# Reshaping a minibinder against a Rhododendron Myb/SANT-like protein

The binder covered a mixed surface on a Myb/SANT-like domain-containing protein from Rhododendron: the N-terminal loop, a helical face rich in polar side chains, and a patch near the C-terminus. No experiment backs the structures or outcomes described here, all of which are computational predictions.

Target sequence: MASKIWSEAEESQLLSALTSTIQSPMWNAEQGTFNPSYVNYLQGLMAVEFPDAPIEDFHIKTKITSWKQTCKIIMNLIHAPGFDWDPTRHEVVAKDDVWVAYLQDHPQAKMAKGVQFPQFNDWCLCFVRPNP

Starting minibinder: MTTAEKLAEAAKELFEAAKKGEETLIKEARDQAFDLLKRLDEELEAADEDSEQYDILLMLFLFVLQAQGANDPELLIERAEDFMEAVERYAKSQ

A model of the two together, with the target as the first chain:
């Protein structure tokens, strides 16, 4: 299967589609982002907006998986001692020695150090579910 | 070949292709690594989210994806190095 490099416009359109459909009463949250029918629906929307860019179901699934897992990493970071969230820069902040200690046990969090996540609030809307 | 051996091969090929700057080799290595994401996605869904195995799998999955998105040659080399390190940790956990 061919890999895909996502443009900013493609990512923005997919995220907008995701946020608008997950909050709609027509889309049951229990059948969420990884239901094959829902992924195929998102593929249809993307094909209308980007008819010259081949986007397959698995490209959409992996992009959504990446957003969901990154959201989880950021949530875990900002709830750990010594870490804060800068809502203006959309960035996880901590002193260097705090980062060094955390990364020894959570190397996956390296991807978040020094990186801005302007989409984080939208990810929270999609992936952090309220208690019923 | 084991999943760890396939991942090690994919990571090495991506790193070598990135250093050479050869677009055809980079595309082939990216496609090979991307095919392994289906296996990693299934393993992540099966793993206990509180386990060390989950953390290792998550790291590996995300570094494979970051290598897919690196358009800049210098960034691609850095992501390929991260990918190789992630594979080494995965292999040791097996």
């Amino acid at each position: 299967m061919a890999s895909k490099i996502w443009s900013e416009a493609e990512e923005s359109q997919l995220l907008s589609a995701l946020t608008s459909t997950i909050q709609s009463p027509m889309w049951n949250a229990e059948q969420g982002t990884f239901n094959p029918s829902y992924v195929n629906y998102l593929q249809g929307l993307m094909a209308v907006e980007f008819p010259d860019a081949p986007i397959e179901d698995f490209h959409i699934k992996t992009k959504i998986t990446s957003w969901k897992q990154t959201c989880k990493i950021i949530m875990n970071l900002i709830h750990a001692p010594g870490f804060d969230w800068d809502p203006t820069r959309h960035e996880v902040v901590a002193k260097d020695d705090v980062w060094v200690a955390y990364l020894q046990d959570h190397p996956q969090a390296k991807m978040a150090k020094g990186v801005q996540f302007p989409q984080f609030n939208d990810w929270c809307l999609c992936f952090v579910r309220p208690n019923p | 070949m084991t999943t760890a051996e396939k991942l090690a091969e994919a990571a090495k090929e991506l790193f070598e292709a990135a250093k050479k700057g050869e677009e055809t080799l980079i595309k082939e290595a990216r496609d090979q690594a991307f095919d392994l994401l289906k296996r990693l996605d299934e393993e992540l869904e099966a793993a206990d989210e509180d386990s060390e195995q989950y953390d290792i799998l998550l790291m590996l999955f995300l570094f494979v994806l970051q290598a897919q998105g690196a358009n800049d040659p210098e960034l691609l080399i850095e992501r390929a190095e991260d990918f190789m390190e992630a594979v080494e940790r995965y292999a040791k956990s097996q």

The binder's helix 2 lay against target M1, A2, S3 and F58, its helix 3 ran past target T62, T65 and Q69, and its helix 4 reached target K110. Each candidate was made from the baseline, the best design so far, and compared with it. Residues belong to the binder unless marked as the target's.

## Helices 2 and 3

With D35S, in helix 2, the modelled interface improved. Serine kept the aspartate's hydrogen bond to the backbone of target M1, so the local contacts did not explain the gain. Elsewhere, M59 gained packing against target Q69 and F63 against target M111, while Q68 and R89 lost contacts. D35S entered the baseline.

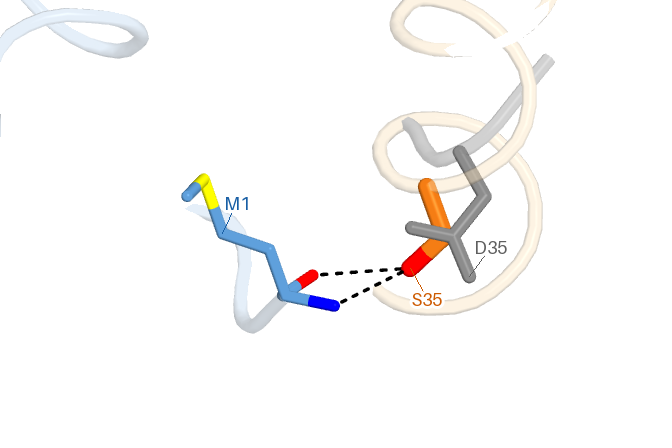
D35S beside target M1, with the old side chain in gray, the new one in orange and target residues in blue. The close-ups each come from a single predicted structure, whose polar contacts are dashed; the text follows the consensus of the predictions, so the two can differ.

L62E, in helix 3, made predicted affinity fall sharply, and the baseline stayed. Leucine had rested against target S66 and Q69, whereas glutamate lay against target M111, and the hydrogen bond from S35 disappeared. Placing a charge here without a compensating partner may have been costly.

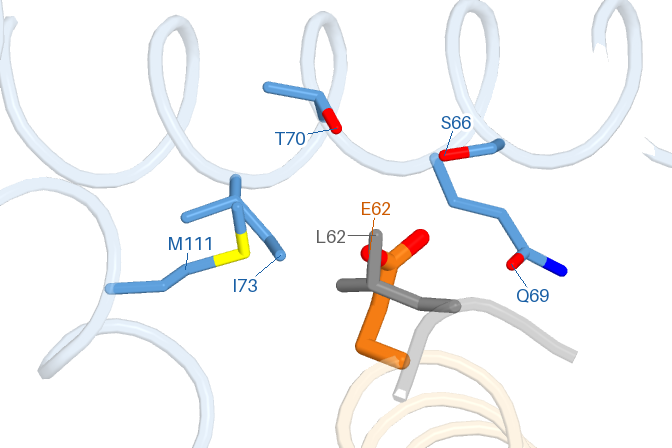
L62E with target S66, Q69 and M111.

## The helix 4 flank and its neighbours

R30M, F61L and D82L together were predicted to destabilize the complex greatly. Position 30 lost its faint contact with target S3, and L61 only grazed target T65, where phenylalanine had packed against target T62 and T65. L82 exchanged a salt bridge with target K110 for packing against it and target M111. The set was dropped.

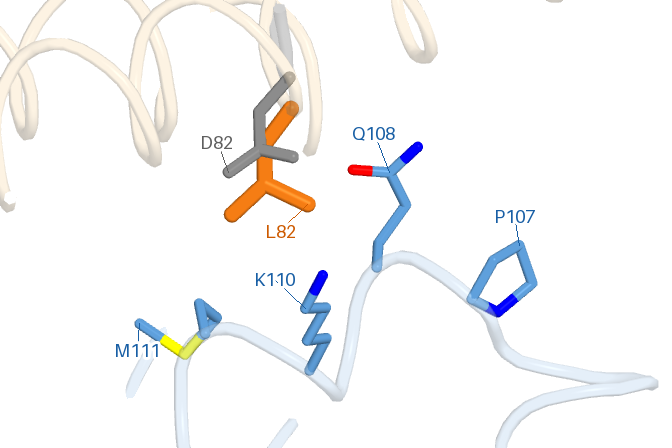
D82L with target P107, Q108, K110 and M111.

The combination D55Y, L62Y and D82Y was expected to reduce affinity severely and was also discarded. It replaced a hydrogen bond donated by target Q69 to D55, the packing of L62 and the salt bridge of D82 with bulky rings. No reliable binding arrangement emerged, so the new contacts could not be read.

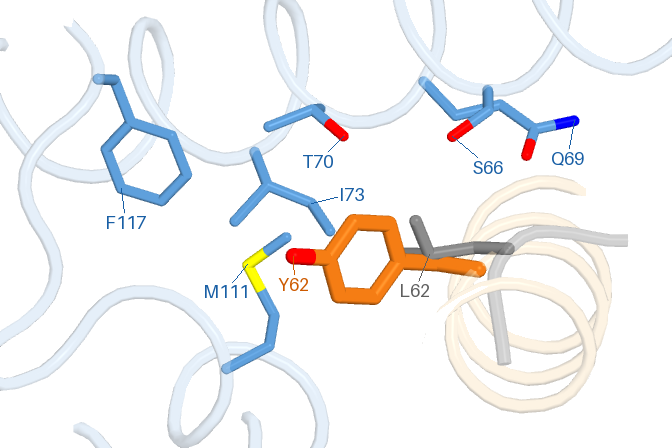
L62Y among target S66, Q69, I73 and M111.

With D82L alone, the modelled interface deteriorated, and aspartate was retained. Leucine packed against target M111 but could not pair with the positive charge of target K110. The added nonpolar contact apparently did not repay the lost salt bridge.

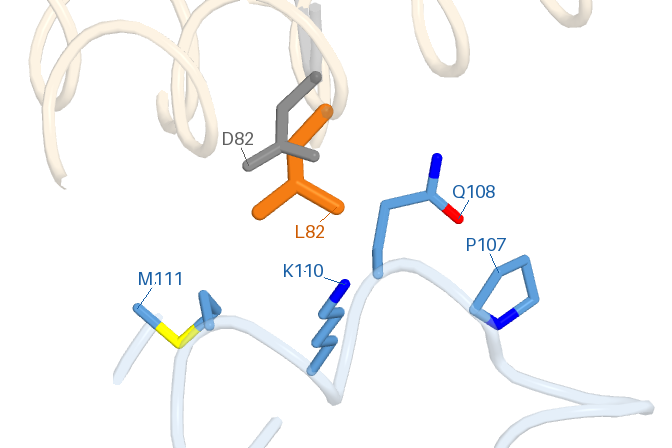
D82L near target K110 and M111.

## Helix 3 and the target's N-terminal loop

For L62E, Q68Y and N71G together, predicted affinity rose substantially. The binder shifted, and E62 now lay against target T62, K63 and S66, forming a salt bridge with the lysine. Y68 packed against target I5, where glutamine had met target S3. Loop position 71 had no stable contact before or after.

The move also let R30 hydrogen-bond to target S3 and E52 form a salt bridge with target K72, although L58, M59 and F61 each gave up some packing. L62E had been harmful alone, so its effect evidently depended on its companions, and no single mutation could take the credit. All three joined the baseline.

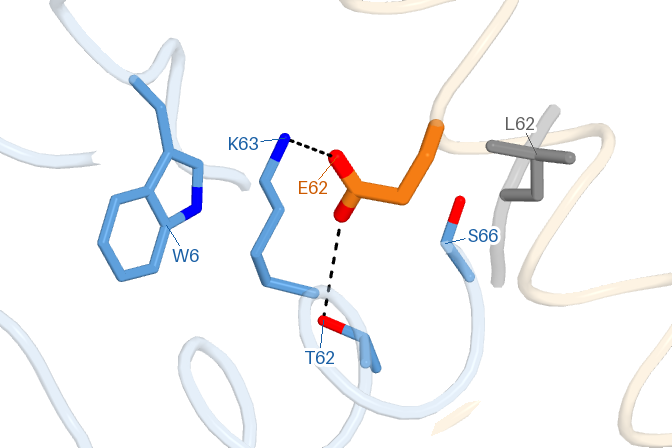
L62E with target W6, T62, K63 and S66, the old binder overlaid on the new pose.

Y68D was predicted to destabilize the complex markedly and was rejected. Aspartate scarcely reached target I5, the binder shifted, and D55 replaced E52 as the partner of target K72. A short, charged side chain was probably a poor substitute for a ring covering an isoleucine.

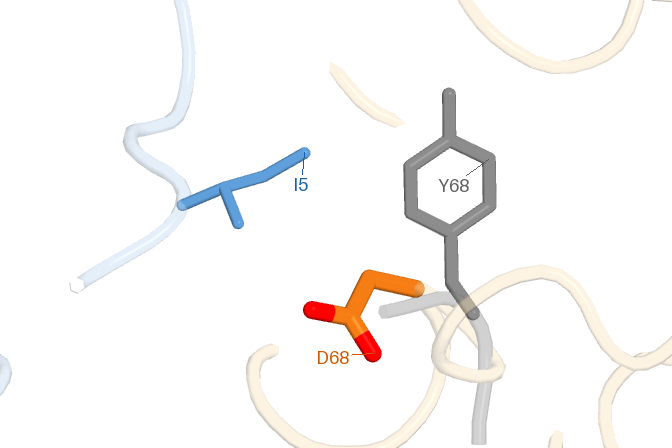
Y68D beside target I5, the old binder overlaid on the new pose.

The modelled interface deteriorated badly with R30L, K38M and L58S, which were not kept. L30 lost the hydrogen bond to target S3, and S58 retained little of leucine's packing against target T62 and T65. As the binder shifted, position 38 left target M1 and F58 for target F34 and K68. The cost could not be divided among the three.

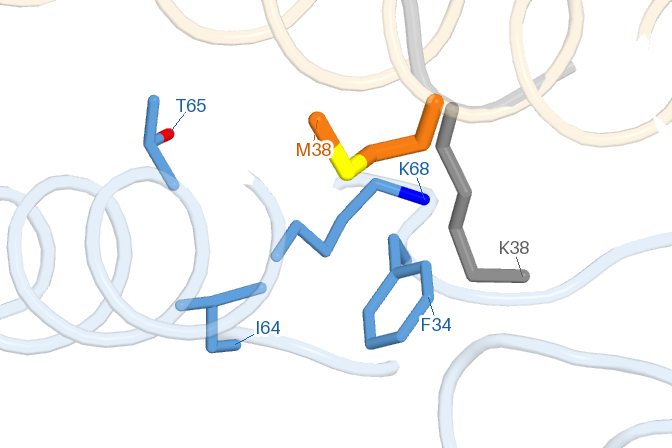
K38M with target F34, I64, T65 and K68, the old binder overlaid on the new pose.

D31N, Q66Y and Y68V lowered predicted affinity steeply, leaving the baseline in place. N31 preserved the hydrogen bonds to target S3, and Y66 packed against target M111, where glutamine had only brushed target K63. V68 hardly met target I5, and the binder moved. This was consistent with a need for reach at position 68, though the other mutations may have contributed.

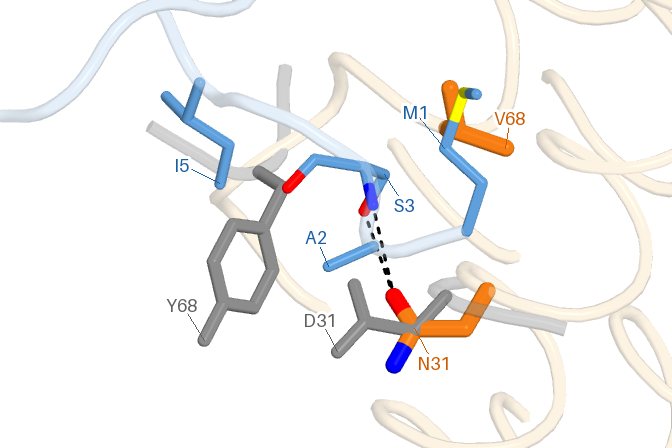
D31N and Y68V with target M1, A2, S3 and I5.

## Polar side chains along helices 2 and 3

E45D left predicted affinity about level and was not adopted. The shorter aspartate still formed a salt bridge with target K61, whose long, flexible side chain could presumably accommodate either acid.

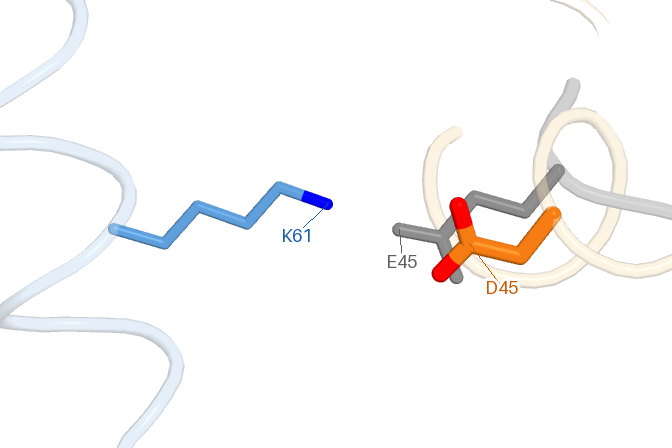
E45D beside target K61.

R30K, I56T and E62D made little difference to the modelled interface, so the baseline stood. K30 maintained the hydrogen bond to target S3, while T56 lost most of isoleucine's contact with target Q108. D62 kept the salt bridge to target K63 and added a hydrogen bond to target S66. The main polar pairings had survived.

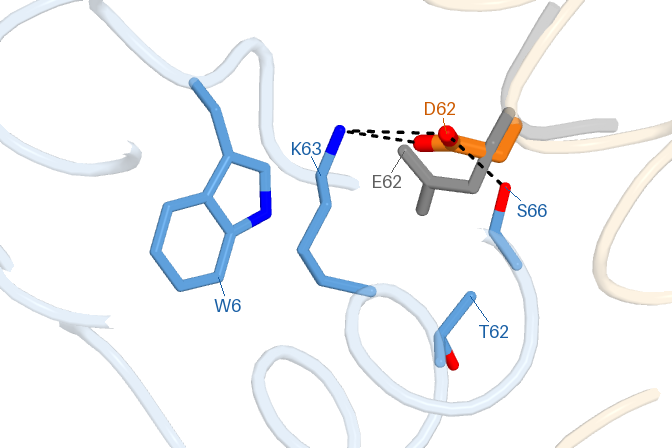
E62D with target W6, T62, K63 and S66.

K38L, E45D and Q66G were expected to reduce affinity drastically and were set aside. The candidate had no dependable placement on the target. Since E45D had been tolerated alone, suspicion fell on the others. K38 had packed against target M1 and F58, and although Q66 had made little contact, glycine tends to weaken a helix.

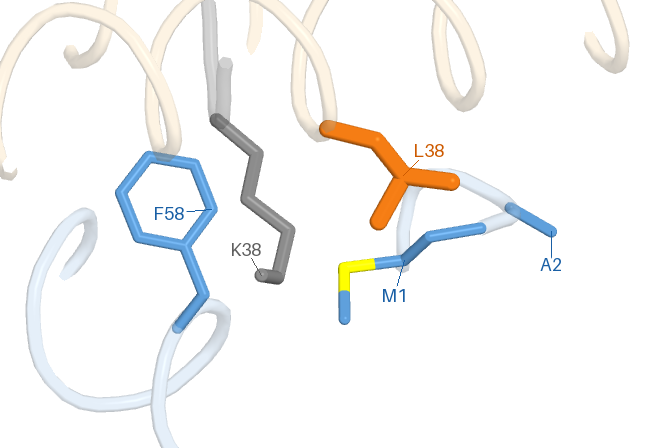
K38L with target M1, A2 and F58, the variant overlaid on the earlier design's pose.

Predicted affinity held roughly steady with R30A, which was not carried forward. Alanine could not make arginine's hydrogen bond to target S3, and L65 lost its packing against target I5. Neither contact seemed essential in this setting.

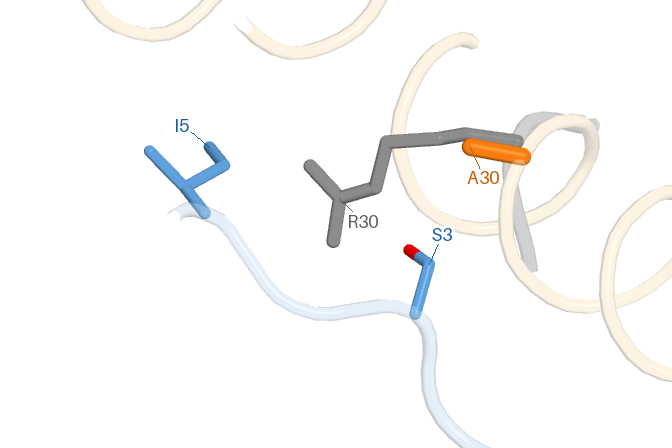
R30A near target S3 and I5.

E62Y was predicted to leave the complex about as stable as before, and glutamate stayed. Tyrosine gave up the salt bridge but still packed against target T62, K63 and S66, and it hydrogen-bonded to target T62 and the backbone of target H59. In this pose, the site appeared to accept hydrogen bonding in place of charge pairing.

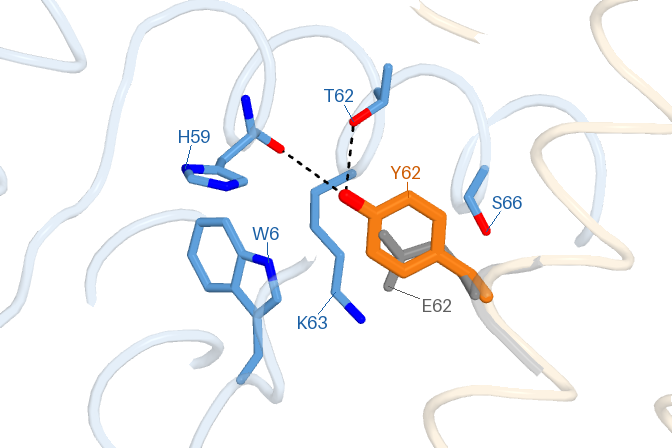
E62Y with target H59, T62, K63 and S66.

## Nonpolar contacts and the interface rim

With F34Y, R79I and D82E, the modelled interface deteriorated greatly, and none was retained. F34 had nestled among target M1, A2, S3, F58, H59 and T62, R79 had packed against target M111, and D82 had paired with target K110. The binder shifted, and none of the replacements held a stable contact. Tyrosine's hydroxyl may have fitted poorly, but it was not tested alone.

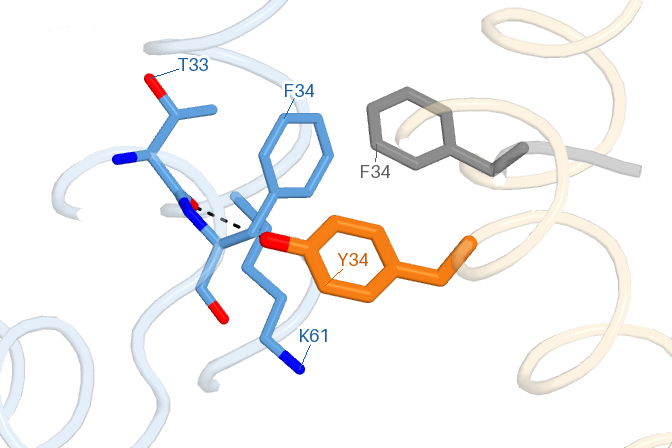
F34Y with target T33, F34 and K61, the old binder overlaid on the new pose.

F34L, Y54L and F63A had little effect on predicted affinity and did not displace the baseline. The smaller L34 still packed against target M1, S3 and F58. Position 54 lost a marginal contact with target F58, and A63 no longer reached target M111, which M59 now met instead. These rings seemed dispensable, at least as a set.

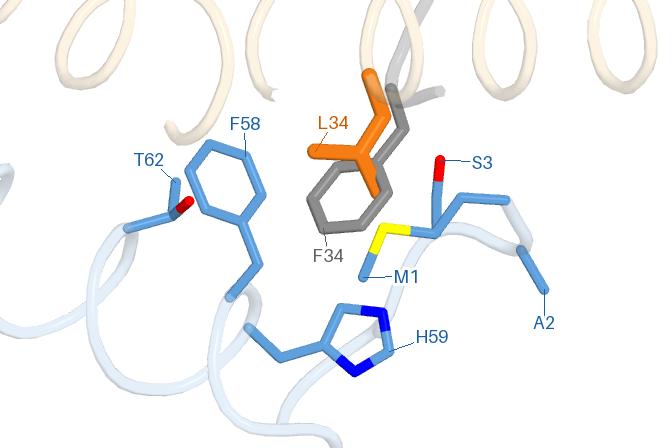
F34L with target M1, S3, F58 and H59.

L65T, in helix 3, was predicted to destabilize the complex severely and was rejected. Leucine had packed against target S3 and I5, but the threonine variant settled into no trustworthy pose. Threonine is shorter, more polar and less suited to helices, so either the interface or the helix itself could have suffered.

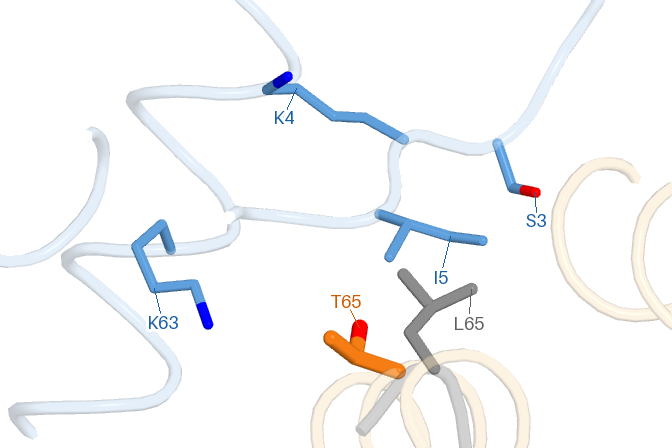
L65T with target S3, K4, I5 and K63.

The modelled interface was about as good with F34L, Y54F and E62D as without them, and the baseline was kept. L34 again covered target M1, S3 and F58, while F54 made no lasting contact. D62 again paired with target K63 and hydrogen-bonded to target S66, supporting the view that positions 34 and 62 had some latitude.

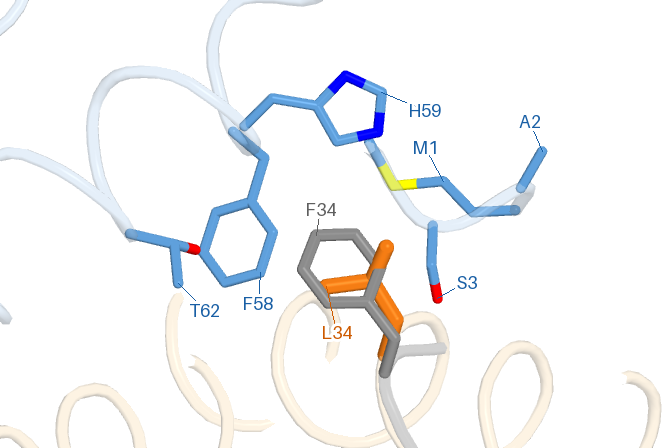
F34L among target M1, A2, S3 and F58.

E52A, in helix 3, sent predicted affinity sharply down and was discarded. It removed the acid that had paired with target K72, and no credible binding arrangement remained. That salt bridge may have helped hold the binder in its shifted position.

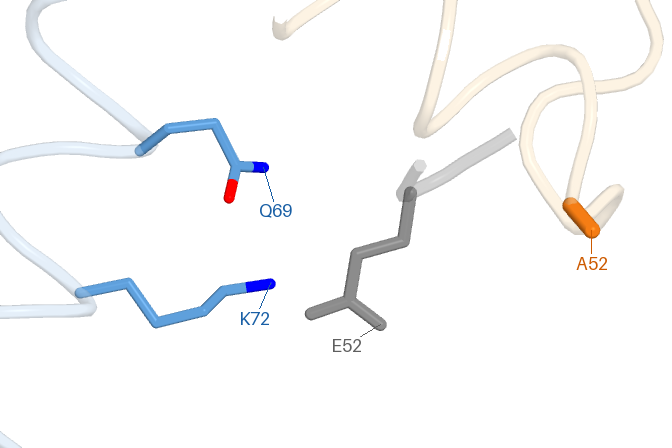
E52A near target Q69 and K72, the variant overlaid on the earlier design's pose.

## What this target wants from a binder

The best design overall carried D35S, L62E, Q68Y and N71G. Its interface was confidently modelled, and its predicted affinity was far above that of the starting design.

Final sequence: MTTAEKLAEAAKELFEAAKKGEETLIKEARDQAFSLLKRLDEELEAADEDSEQYDILLMLFEFVLQAYGAGDPELLIERAEDFMEAVERYAKSQ

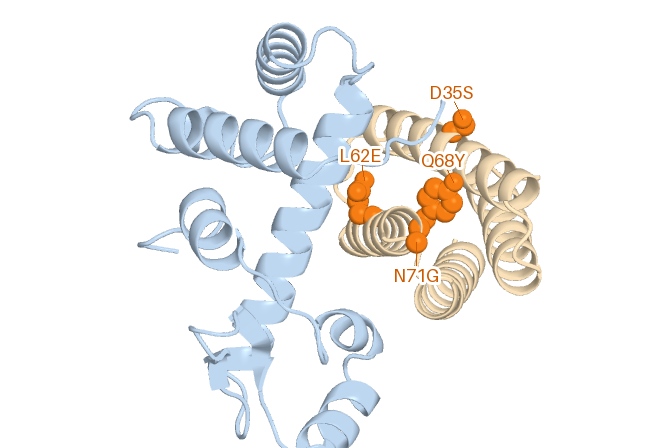
The final complex, with the target in pale blue, the binder in pale orange and side chains that differ from the start as orange spheres.

The predictions favored acids facing the target's lysines. Single mutations supported E52 opposite target K72 and D82 opposite target K110, while either acid served at position 45 opposite target K61. In the final pose, position 62 accepted glutamate, aspartate or tyrosine beside target K63.

Along the target's N-terminal loop, the models favored L65 and a large ring at position 68 against target I5, with phenylalanine or leucine at 34 between target M1 and F58. Serine was preferred to aspartate at 35. D31 supplied hydrogen bonds to target S3, whereas the one from R30 appeared optional.

The predictions argued against removing the acids at 52 and 82, or placing short polar side chains at 65 and 68. They also warned against judging a mutation apart from its setting, since glutamate at 62 was harmful alone yet belonged to the best combination.